Side chains at the interface of a minibinder and a Pseudomonas metal-binding protein

The target is a metal-binding protein from Pseudomonas: MTAFVQPLNDKEMTRLDGFLLKYGNDEAILTLSELDGFLVALASSPVLLTPNEWLPEVTGGRAPRFKKPAEAEAFSALLMRYMNNVAGELSEACDAFEPLFLEDESEPDPQVVVEEWCFGYLRGVQVARWPALPPVQVRHLEAIALHGLDENIEKIEALQPQEHAASVEAVVIGLRALYRFFDSQRG

The starting binder is a 90-residue minibinder: GRRPGMTLRELREELRRRDDDDDPDEDAARWLRLQSALFLFFIKQQPPEQSKRLQKLFIEEVMGRDPDEDVAIKRAAYDRVKDEILAELR

Predicted starting complex, target first:
């Protein structure tokens, strides 16, 4: 096992999340949850992009203004290790993959927040230029798009708790099904 | 930063207000630096025997260039060496 497949520990994840916010702009990937969704879509894609092809979406089309050269190196290492971990987990055990959803801790009972993840996923679909999908796969993508598009906010707010929970399960089922679909297409 | 309960949409709106006076030449240099760092890490992922030699090559030919050199010249070196390394790894 090489060093680049080691999962990030909690401190490293916090650091990567911090880089995304600190050096992000309004078009960048701004949170670790959004990044996770973005990278899952890239890793699922039938055409695997080089870092040069997807990096601009992560940084919002602009070069981050790192204070020191060491920060650019740290960001690059953390980003690539995270990407490799996501790709590795999907390839090794897709059915066990757990998306990095957030929790809204402003309530006594923490609520799962999936919108950022789903938004990032849809950005990855776009960047990787996913081909047209058969109807079953379209429904899986729609389950993710339900949460990932601002136009659905009122629809989401109207869901009962059980309906919301089911819609979150559909996101997880969908990401795994889409990965398996494209994986089955590779020779 | 981000306040508790702030949505991603709200965060993006707040960031839109930031002044962003980018000099194209400075932007190109920062971009090249980030891409070079990412590619060096990619090289480090290769089998140790190849990785060590390719890291040395990339550092000497690309990252070790004169800081004051024209960014377009540095970009050309990056593109050339990157393509050579990718071709070798196939």
């Amino acid at each position: 096992m090489t060093a680049f497949v080691q999962p990030l520990n909690d401190k490293e994840m916090t650091r990567l999340d911090g880089f995304l916010l600190k050096y992000g702009n309004d078009e960048a990937i701004l949170t670790l949850s959004e990044l996770d969704g973005f990278l899952v879509a890239l890793a699922s894609s039938p055409v695997l992009l080089t870092p040069n092809e997807w990096l601009p979406e992560v940084t919002g089309g602009r070069a981050p203004r790192f204070k020191k050269p060491a920060e650019a190196e740290a960001f690059s290492a953390l980003l690539m290790r995270y990407m490799n971990n996501v790709a590795g987990e999907l390839s090794e055990a897709c059915d066990a993959f757990e998306p990095l959803f957030l929790e809204d801790e402003s309530e006594p009972d923490p609520q799962v927040v999936v919108e950022e993840w789903c938004f990032g996923y849809l950005r990855g679909v776009q960047v990787a230029r996913w081909p047209a999908l058969p109807p079953v796969q379209v429904r899986h993508l729609e389950a993710i798009a339900l949460h990932g598009l601002d136009e659905n906010i009122e629809k989401i707010e109207a869901l009962q708790p059980q309906e919301h929970a089911a819609s979150v399960e559909a996101v997880v089922i969908g990401l795994r099904a889409l990965y398996r679909f494209f994986d089955s297409q590779r020779g | 930063g981000r306040r508790p309960g702030m949505t991603l949409r709200e965060l993006r709106e707040e960031l839109r207000r930031r002044d962003d006076d980018d000099d194209p030449d400075e932007d190109a240099a920062r971009w090249l630096r980030l891409q070079s760092a990412l590619f060096l890490f990619f090289i480090k992922q290769q089998p140790p025997e190849q990785s060590k030699r390719l890291q040395k090559l990339f550092i000497e030919e690309v990252m070790g260039r004169d800081p004051d050199e024209d960014v377009a010249i540095k970009r050309a070196a990056y593109d050339r060496v990157k393509d050579e390394i990718l071709a070798e790894l196939r």

The site on the target mixes helices and loops. One stretch, from Leu21 to Glu34, combines leucines with acidic residues. Helices supply the nonpolar Pro51, Trp54, Leu55, Leu79 and Met80, and a loop carries the basic Arg62 and Arg65. All structures and binding effects here are computed, not measured.

Each candidate is made from the baseline, the best design so far, and compared with it.

The first candidate is Gln45Arg, in binder helix 2. The starting binder cannot be placed reliably on the target, so the partners of Gln45 are unknown. The candidate ranks about the same, and its placement is also uncertain.

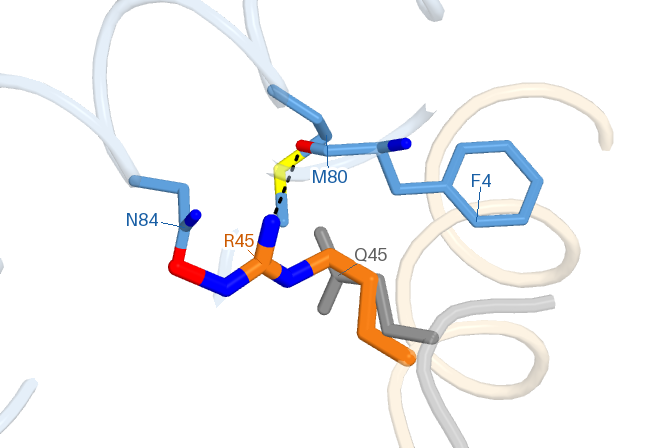
Gln45Arg with target Phe4, Met80 and Asn84, showing the old side chain in gray, the new one in orange and the target residues in blue. These views use one predicted model apiece and draw its polar contacts as dashes; only those that persist from model to model count as bonds in the text.

Trp31Ile replaces a large aromatic residue of helix 2, its contacts likewise unknown, with a smaller branched one. Predicted affinity decreases. Without a dependable structure, the loss cannot be traced to a contact.

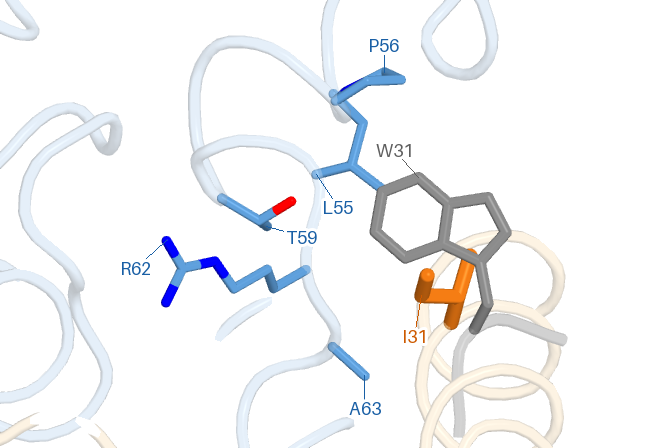
Trp31Ile with target Leu55, Pro56, Thr59, Arg62 and Ala63.

Arg2Asn + Leu15His changes the binder's opening loop and helix 1, where neither old residue has known partners. The ranking holds steady, so the pair is not kept. This candidate does take a defined position: His15 hydrogen-bonds to the backbone of target Leu21 and lies against Gly24, Asn25 and Leu30, while Asn2 finds no lasting partner.

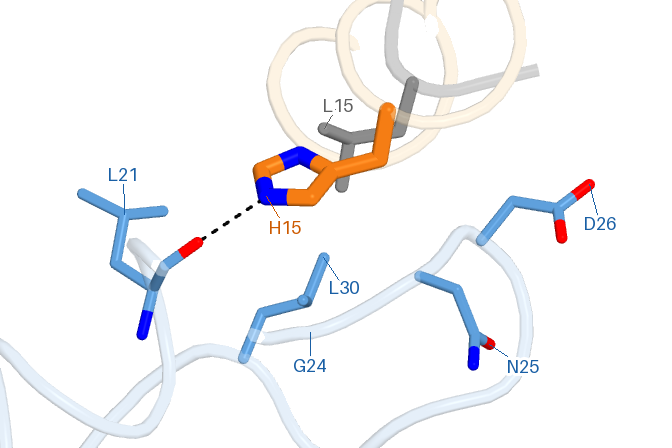
Leu15His with target Leu21, Gly24, Asn25, Asp26 and Leu30.

Asp21Asn removes a negative charge from a binder loop whose contacts are unresolved. Computed binding is essentially unchanged, and the binder's position remains unclear.

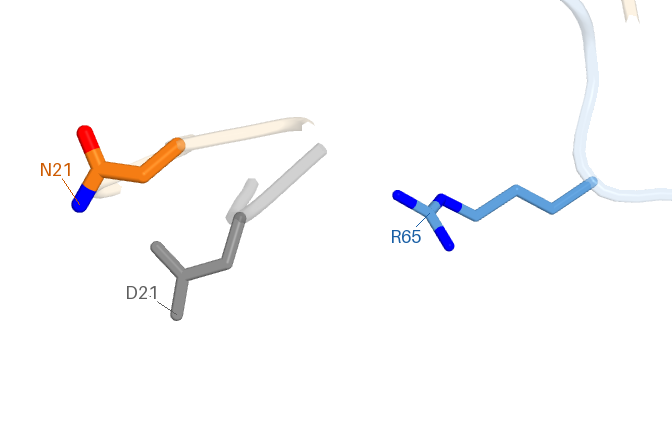
Asp21Asn with target Arg65.

Asp27Gln exchanges an acid in helix 2, again without known partners, for a longer neutral amide. This candidate ranks better and becomes the baseline. The binder now has a defined position, with Gln27 resting on target Ala63 and hydrogen-bonding to its backbone. Glutamine's extra reach and ability to donate a hydrogen bond probably suit this loop.

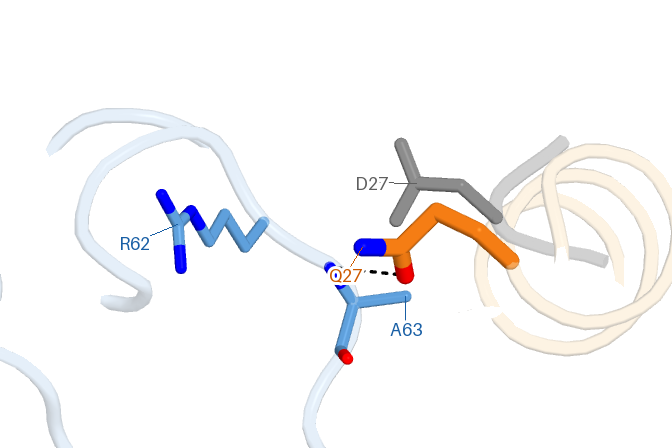
Asp27Gln with target Arg62 and Ala63.

Asp21Leu + Phe42Trp alters two contacts: Asp21 makes a backbone hydrogen bond to target Arg65, and Phe42, in helix 2, lies on target Pro51 and Met80. Predicted affinity stays about level. Trp42 covers the same residues, suggesting that a larger ring adds little, and Leu21 only grazes Arg65. Binder Arg30 loses its hydrogen bond to the backbone of target Pro64, and binder Gln45 leaves target Asn84.

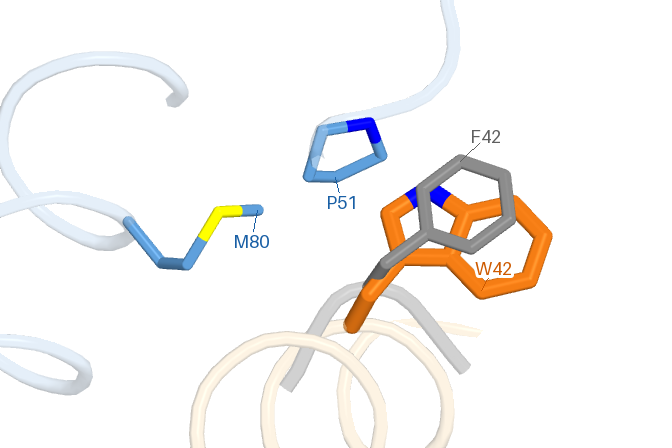
Phe42Trp with target Pro51 and Met80.

Phe42Leu takes the ring away from target Pro51 and Met80. The candidate ranks alongside the baseline. Leu42 makes no consistent contact, and binder Arg30, Leu38 and Gln45 also lose interactions, so the phenylalanine apparently contributes little.

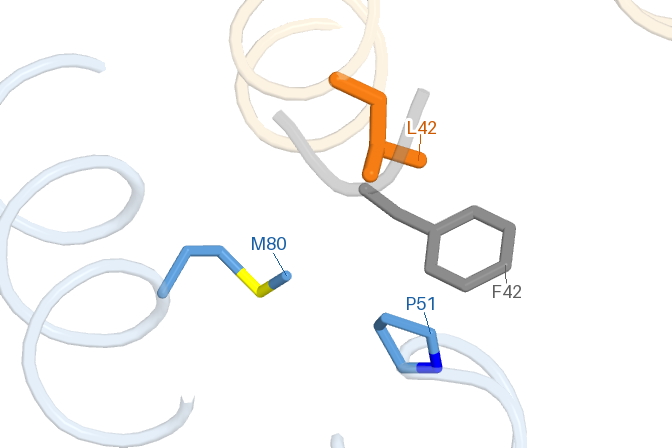
Phe42Leu with target Pro51 and Met80.

Phe42Tyr adds a hydroxyl to that same ring over target Pro51 and Met80. Computed binding goes up, and Tyr42 is carried forward. It keeps both partners, while binder Asp21 loses its hydrogen bond to target Arg65 and binder Gln45 leaves target Asn84. These contacts do not explain the gain. Since neither tryptophan nor leucine brings one, a polar tip may suit this position.

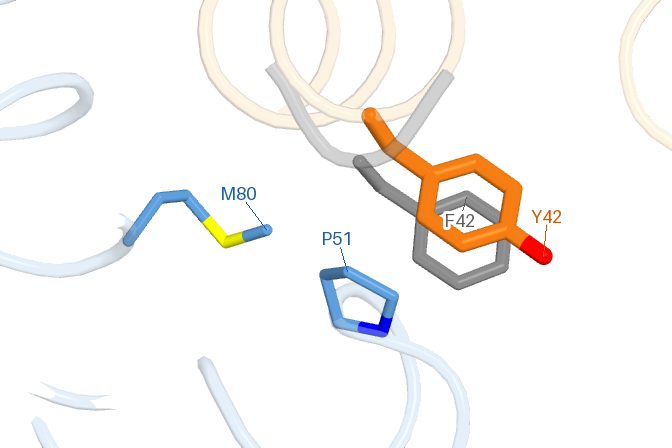
Phe42Tyr with target Pro51 and Met80.

Trp31Val shrinks a side chain that, in the current baseline, spans target Leu55, Pro56, Thr59, Arg62 and Ala63. The candidate is expected to be a far weaker binder. It no longer has a reliable placement, probably because valine cannot bridge the target's helix and loop as the broad indole ring does.

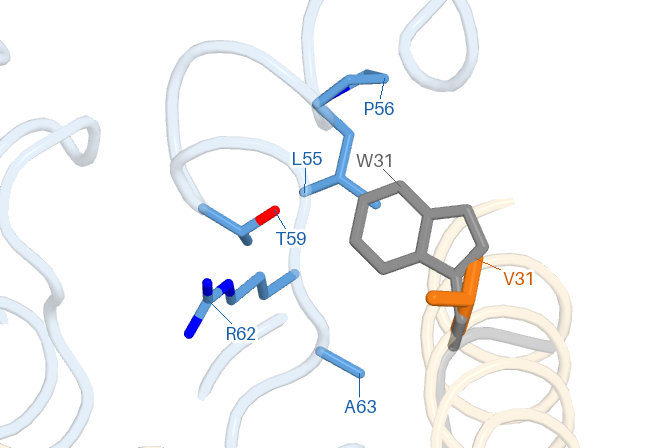
Trp31Val with target Leu55, Pro56, Thr59, Arg62 and Ala63.

Trp31Leu offers the same target patch an aliphatic side chain longer than valine. Predicted affinity decreases sharply, and the placement is again uncertain. Isoleucine, valine and leucine all fall short, which suggests that the patch needs tryptophan's size and flat shape as well as its hydrophobicity.

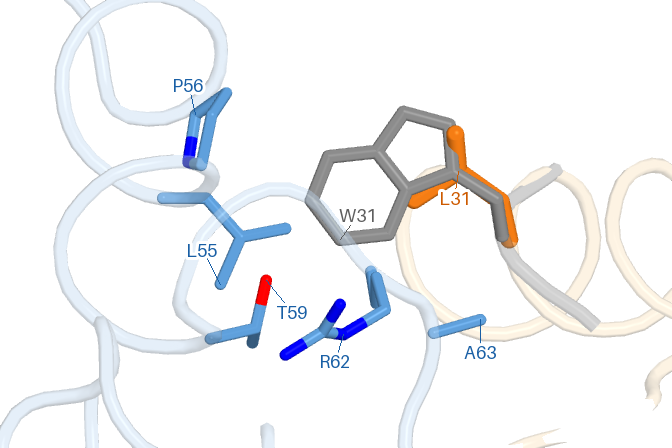
Trp31Leu with target Leu55, Pro56, Thr59, Arg62 and Ala63.

Arg12Asn + Asp20Ile replaces two charged residues. Arg12, in helix 1, forms a salt bridge with target Glu34, hydrogen-bonds to the backbones of Asp26 and Ala28, and touches Leu30 and Phe119, though it sits near the like charge of Arg123. Asp20, in a binder loop, pairs with target Arg62. The candidate ranks far worse. Its new contacts cannot be assigned. Losing complementary charges is a likely cause, but the two mutations' shares cannot be separated.

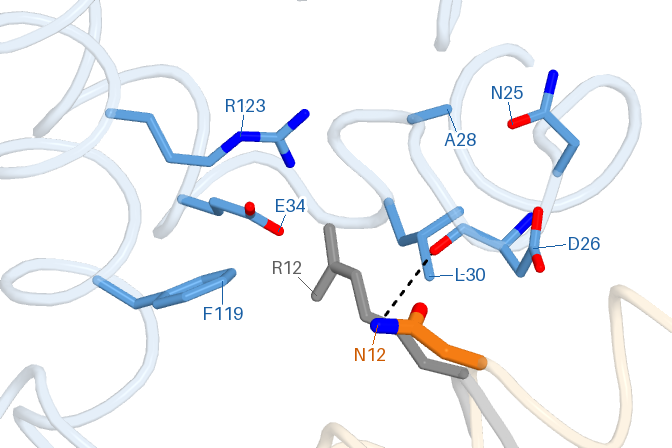
Arg12Asn with target Asp26, Ala28, Leu30, Glu34, Phe119 and Arg123.

Phe41Glu puts an acid in helix 2, where a ring lies against target Phe4, Ala77, Met80 and Arg81. Predicted affinity increases greatly, making this the baseline. Glu41 sits against target Ser76, Ala77 and Met80. Binder Gln45 now hydrogen-bonds to the backbone of target Met80 and touches Asn84, and binder Arg30 bonds to the backbone of target Ala63. Removing the bulky ring may let the helix seat better. Target Arg81 may also favor a nearby negative charge, although no salt bridge appears.

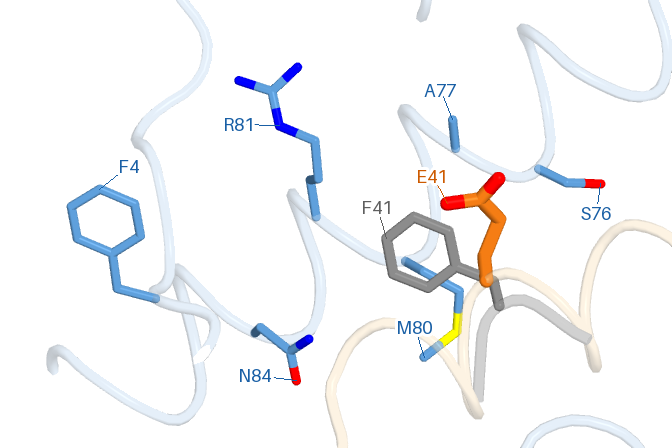
Phe41Glu with target Phe4, Ser76, Ala77, Met80, Arg81 and Asn84.

Gln27Leu + Trp31Met changes two residues that both touch target Arg62 and Ala63, with Trp31 also reaching Leu55, Pro56 and Thr59. Computed binding goes down. Both new side chains still meet the target loop, but Met31 misses the helix and Leu27 lacks the hydrogen bond to Ala63, which binder Arg30 loses too. Reduced packing, lost hydrogen bonds or both could be responsible.

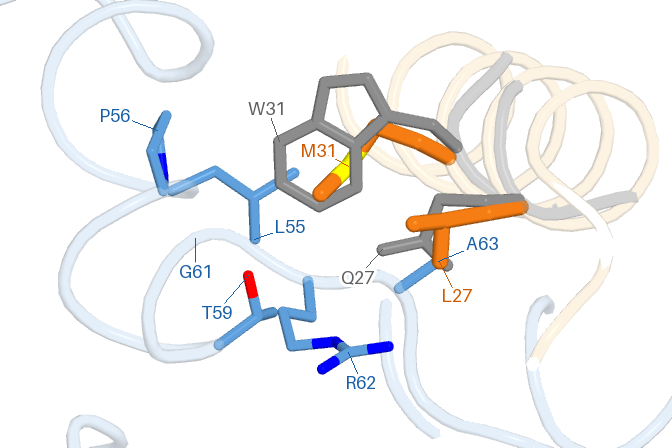
Gln27Leu + Trp31Met with target Leu55, Pro56, Thr59, Gly61, Arg62 and Ala63.

Arg17Gly + Leu86Val changes a loop residue with no regular target partner and a helix 4 residue that rests on target Thr50. The result is expected to be a stronger binder, and both mutations join the baseline. Gly17 has no regular partner either, and Val86 keeps Thr50. Binder Arg18 gains a hydrogen bond to the backbone of target Lys22, binder Asp19 meets target Arg65, and binder Arg12 packs against target Asp26 as binder Arg16 leaves it. Glycine's flexibility may let the loop settle, but neither mutation is tested alone.

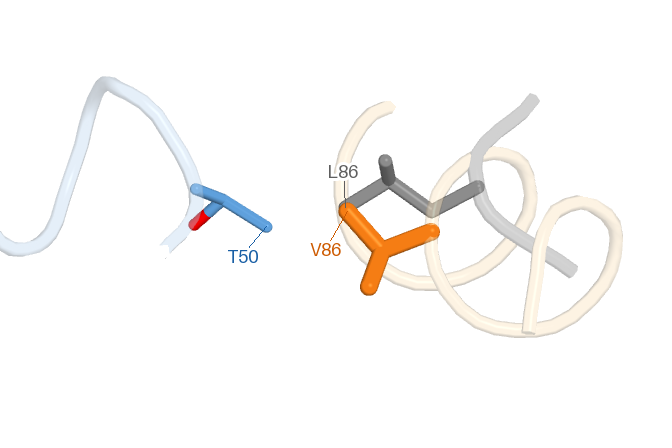
Leu86Val with target Thr50.

Val86Asn makes the residue on target Thr50 polar. Predicted affinity hardly moves, and valine stays. Asn86 only brushes Thr50, so this contact seems to matter little.

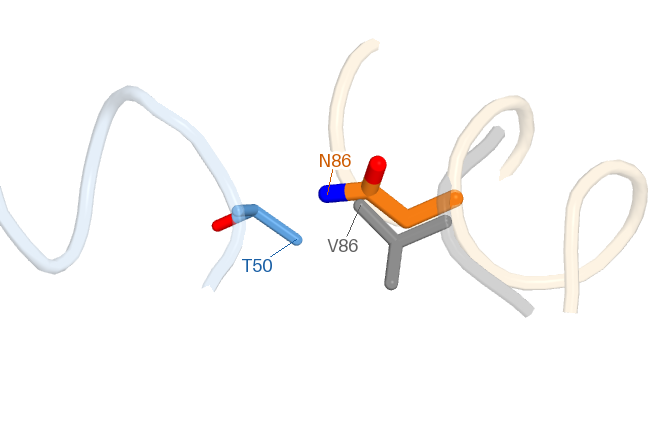
Val86Asn with target Thr50.

Arg9Tyr replaces a helix 1 residue in marginal contact with target Asp150 and Ile153. The ranking is much the same. Tyr9 has no persistent partner, as befits a position at the rim of the interface.

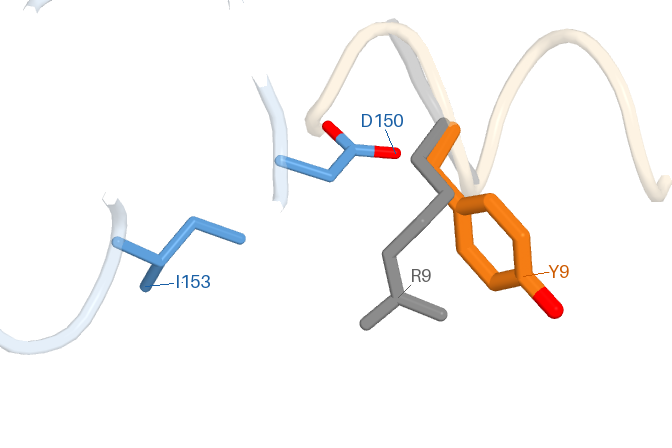
Arg9Tyr with target Asp150 and Ile153.

Leu38Ala trims a helix 2 residue that nestles among target Pro51, Trp54, Leu55, Ser76, Leu79 and Met80 and makes a backbone hydrogen bond to Ser76. Computed binding stays about level, and leucine remains. Ala38 touches only Met80, binder Glu41 leaves target Ser76, and binder Tyr78 gains contact with target Asn52. That gain may compensate, but the contacts do not fully explain the tolerance. A well-surrounded residue need not be essential.

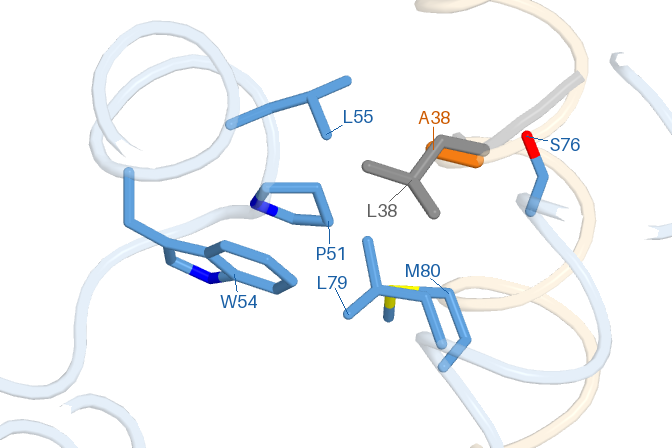
Leu38Ala with target Pro51, Trp54, Leu55, Ser76, Leu79 and Met80.

Leu15Phe + Glu41Arg enlarges the residue on target Asn25, Asp26 and Leu30 and reverses the charge beside target Ser76, Ala77 and Met80. The candidate ranks far worse and is dropped. Phe15 adds target Leu21 and Gly24, Arg41 keeps the glutamate's partners, and binder Tyr42 reaches target Thr50. However, binder Leu8, Arg18 and Asp19 lose interactions with target Leu30, Gly24 and Arg65, respectively. The ring may displace its neighbors, or target Arg81 may repel Arg41. The pair cannot distinguish these explanations.

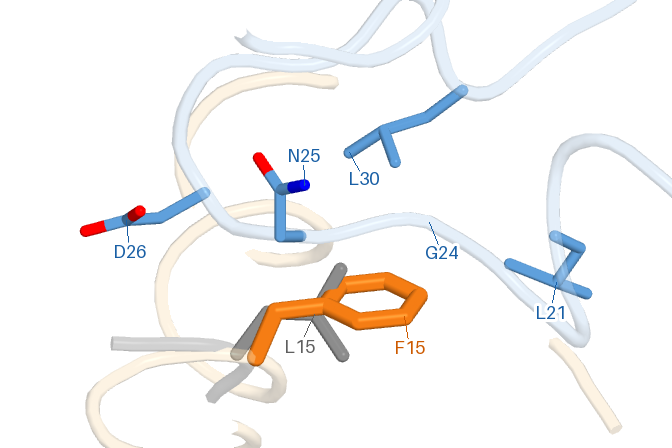
Leu15Phe with target Leu21, Gly24, Asn25, Asp26 and Leu30.

The best design overall carries Arg17Gly + Asp27Gln + Phe41Glu + Phe42Tyr + Leu86Val. It ranks far better than the start and has a confidently predicted interface: GRRPGMTLRELREELRGRDDDDDPDEQAARWLRLQSALFLEYIKQQPPEQSKRLQKLFIEEVMGRDPDEDVAIKRAAYDRVKDEIVAELR

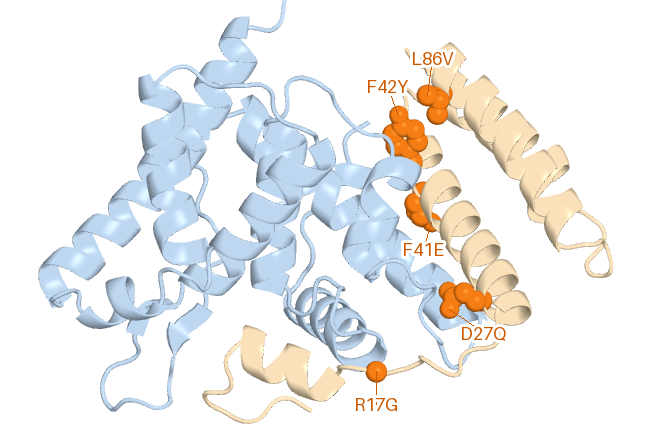
The whole final complex, with the target pale blue, the binder pale orange and the side chains that differ from the start as orange spheres.

Against this target, the predictions favor a binder whose helix 2 combines broad packing with well-placed polar groups. They favor tryptophan at 31, spanning target Leu55 to Ala63, and glutamine at 27, bonding to the Ala63 backbone. Beside target Met80, they prefer glutamate to phenylalanine at 41, and tyrosine over the other residues tried at 42.

In helix 1 and the following loop, the predictions favor keeping charges that complement the target: Arg12 facing target Glu34, and aspartates near target Arg62 and Arg65. Binder leucines 8, 11 and 15 cover target Leu30, and glycine at 17 may help the loop fit, although the evidence in this region comes mostly from paired mutations. Binder positions 9, 38 and 86 appear more forgiving. The changes to avoid, by these predictions, are a smaller aliphatic residue at 31, removing Arg12 and Asp20 together, and combining phenylalanine at 15 with arginine at 41.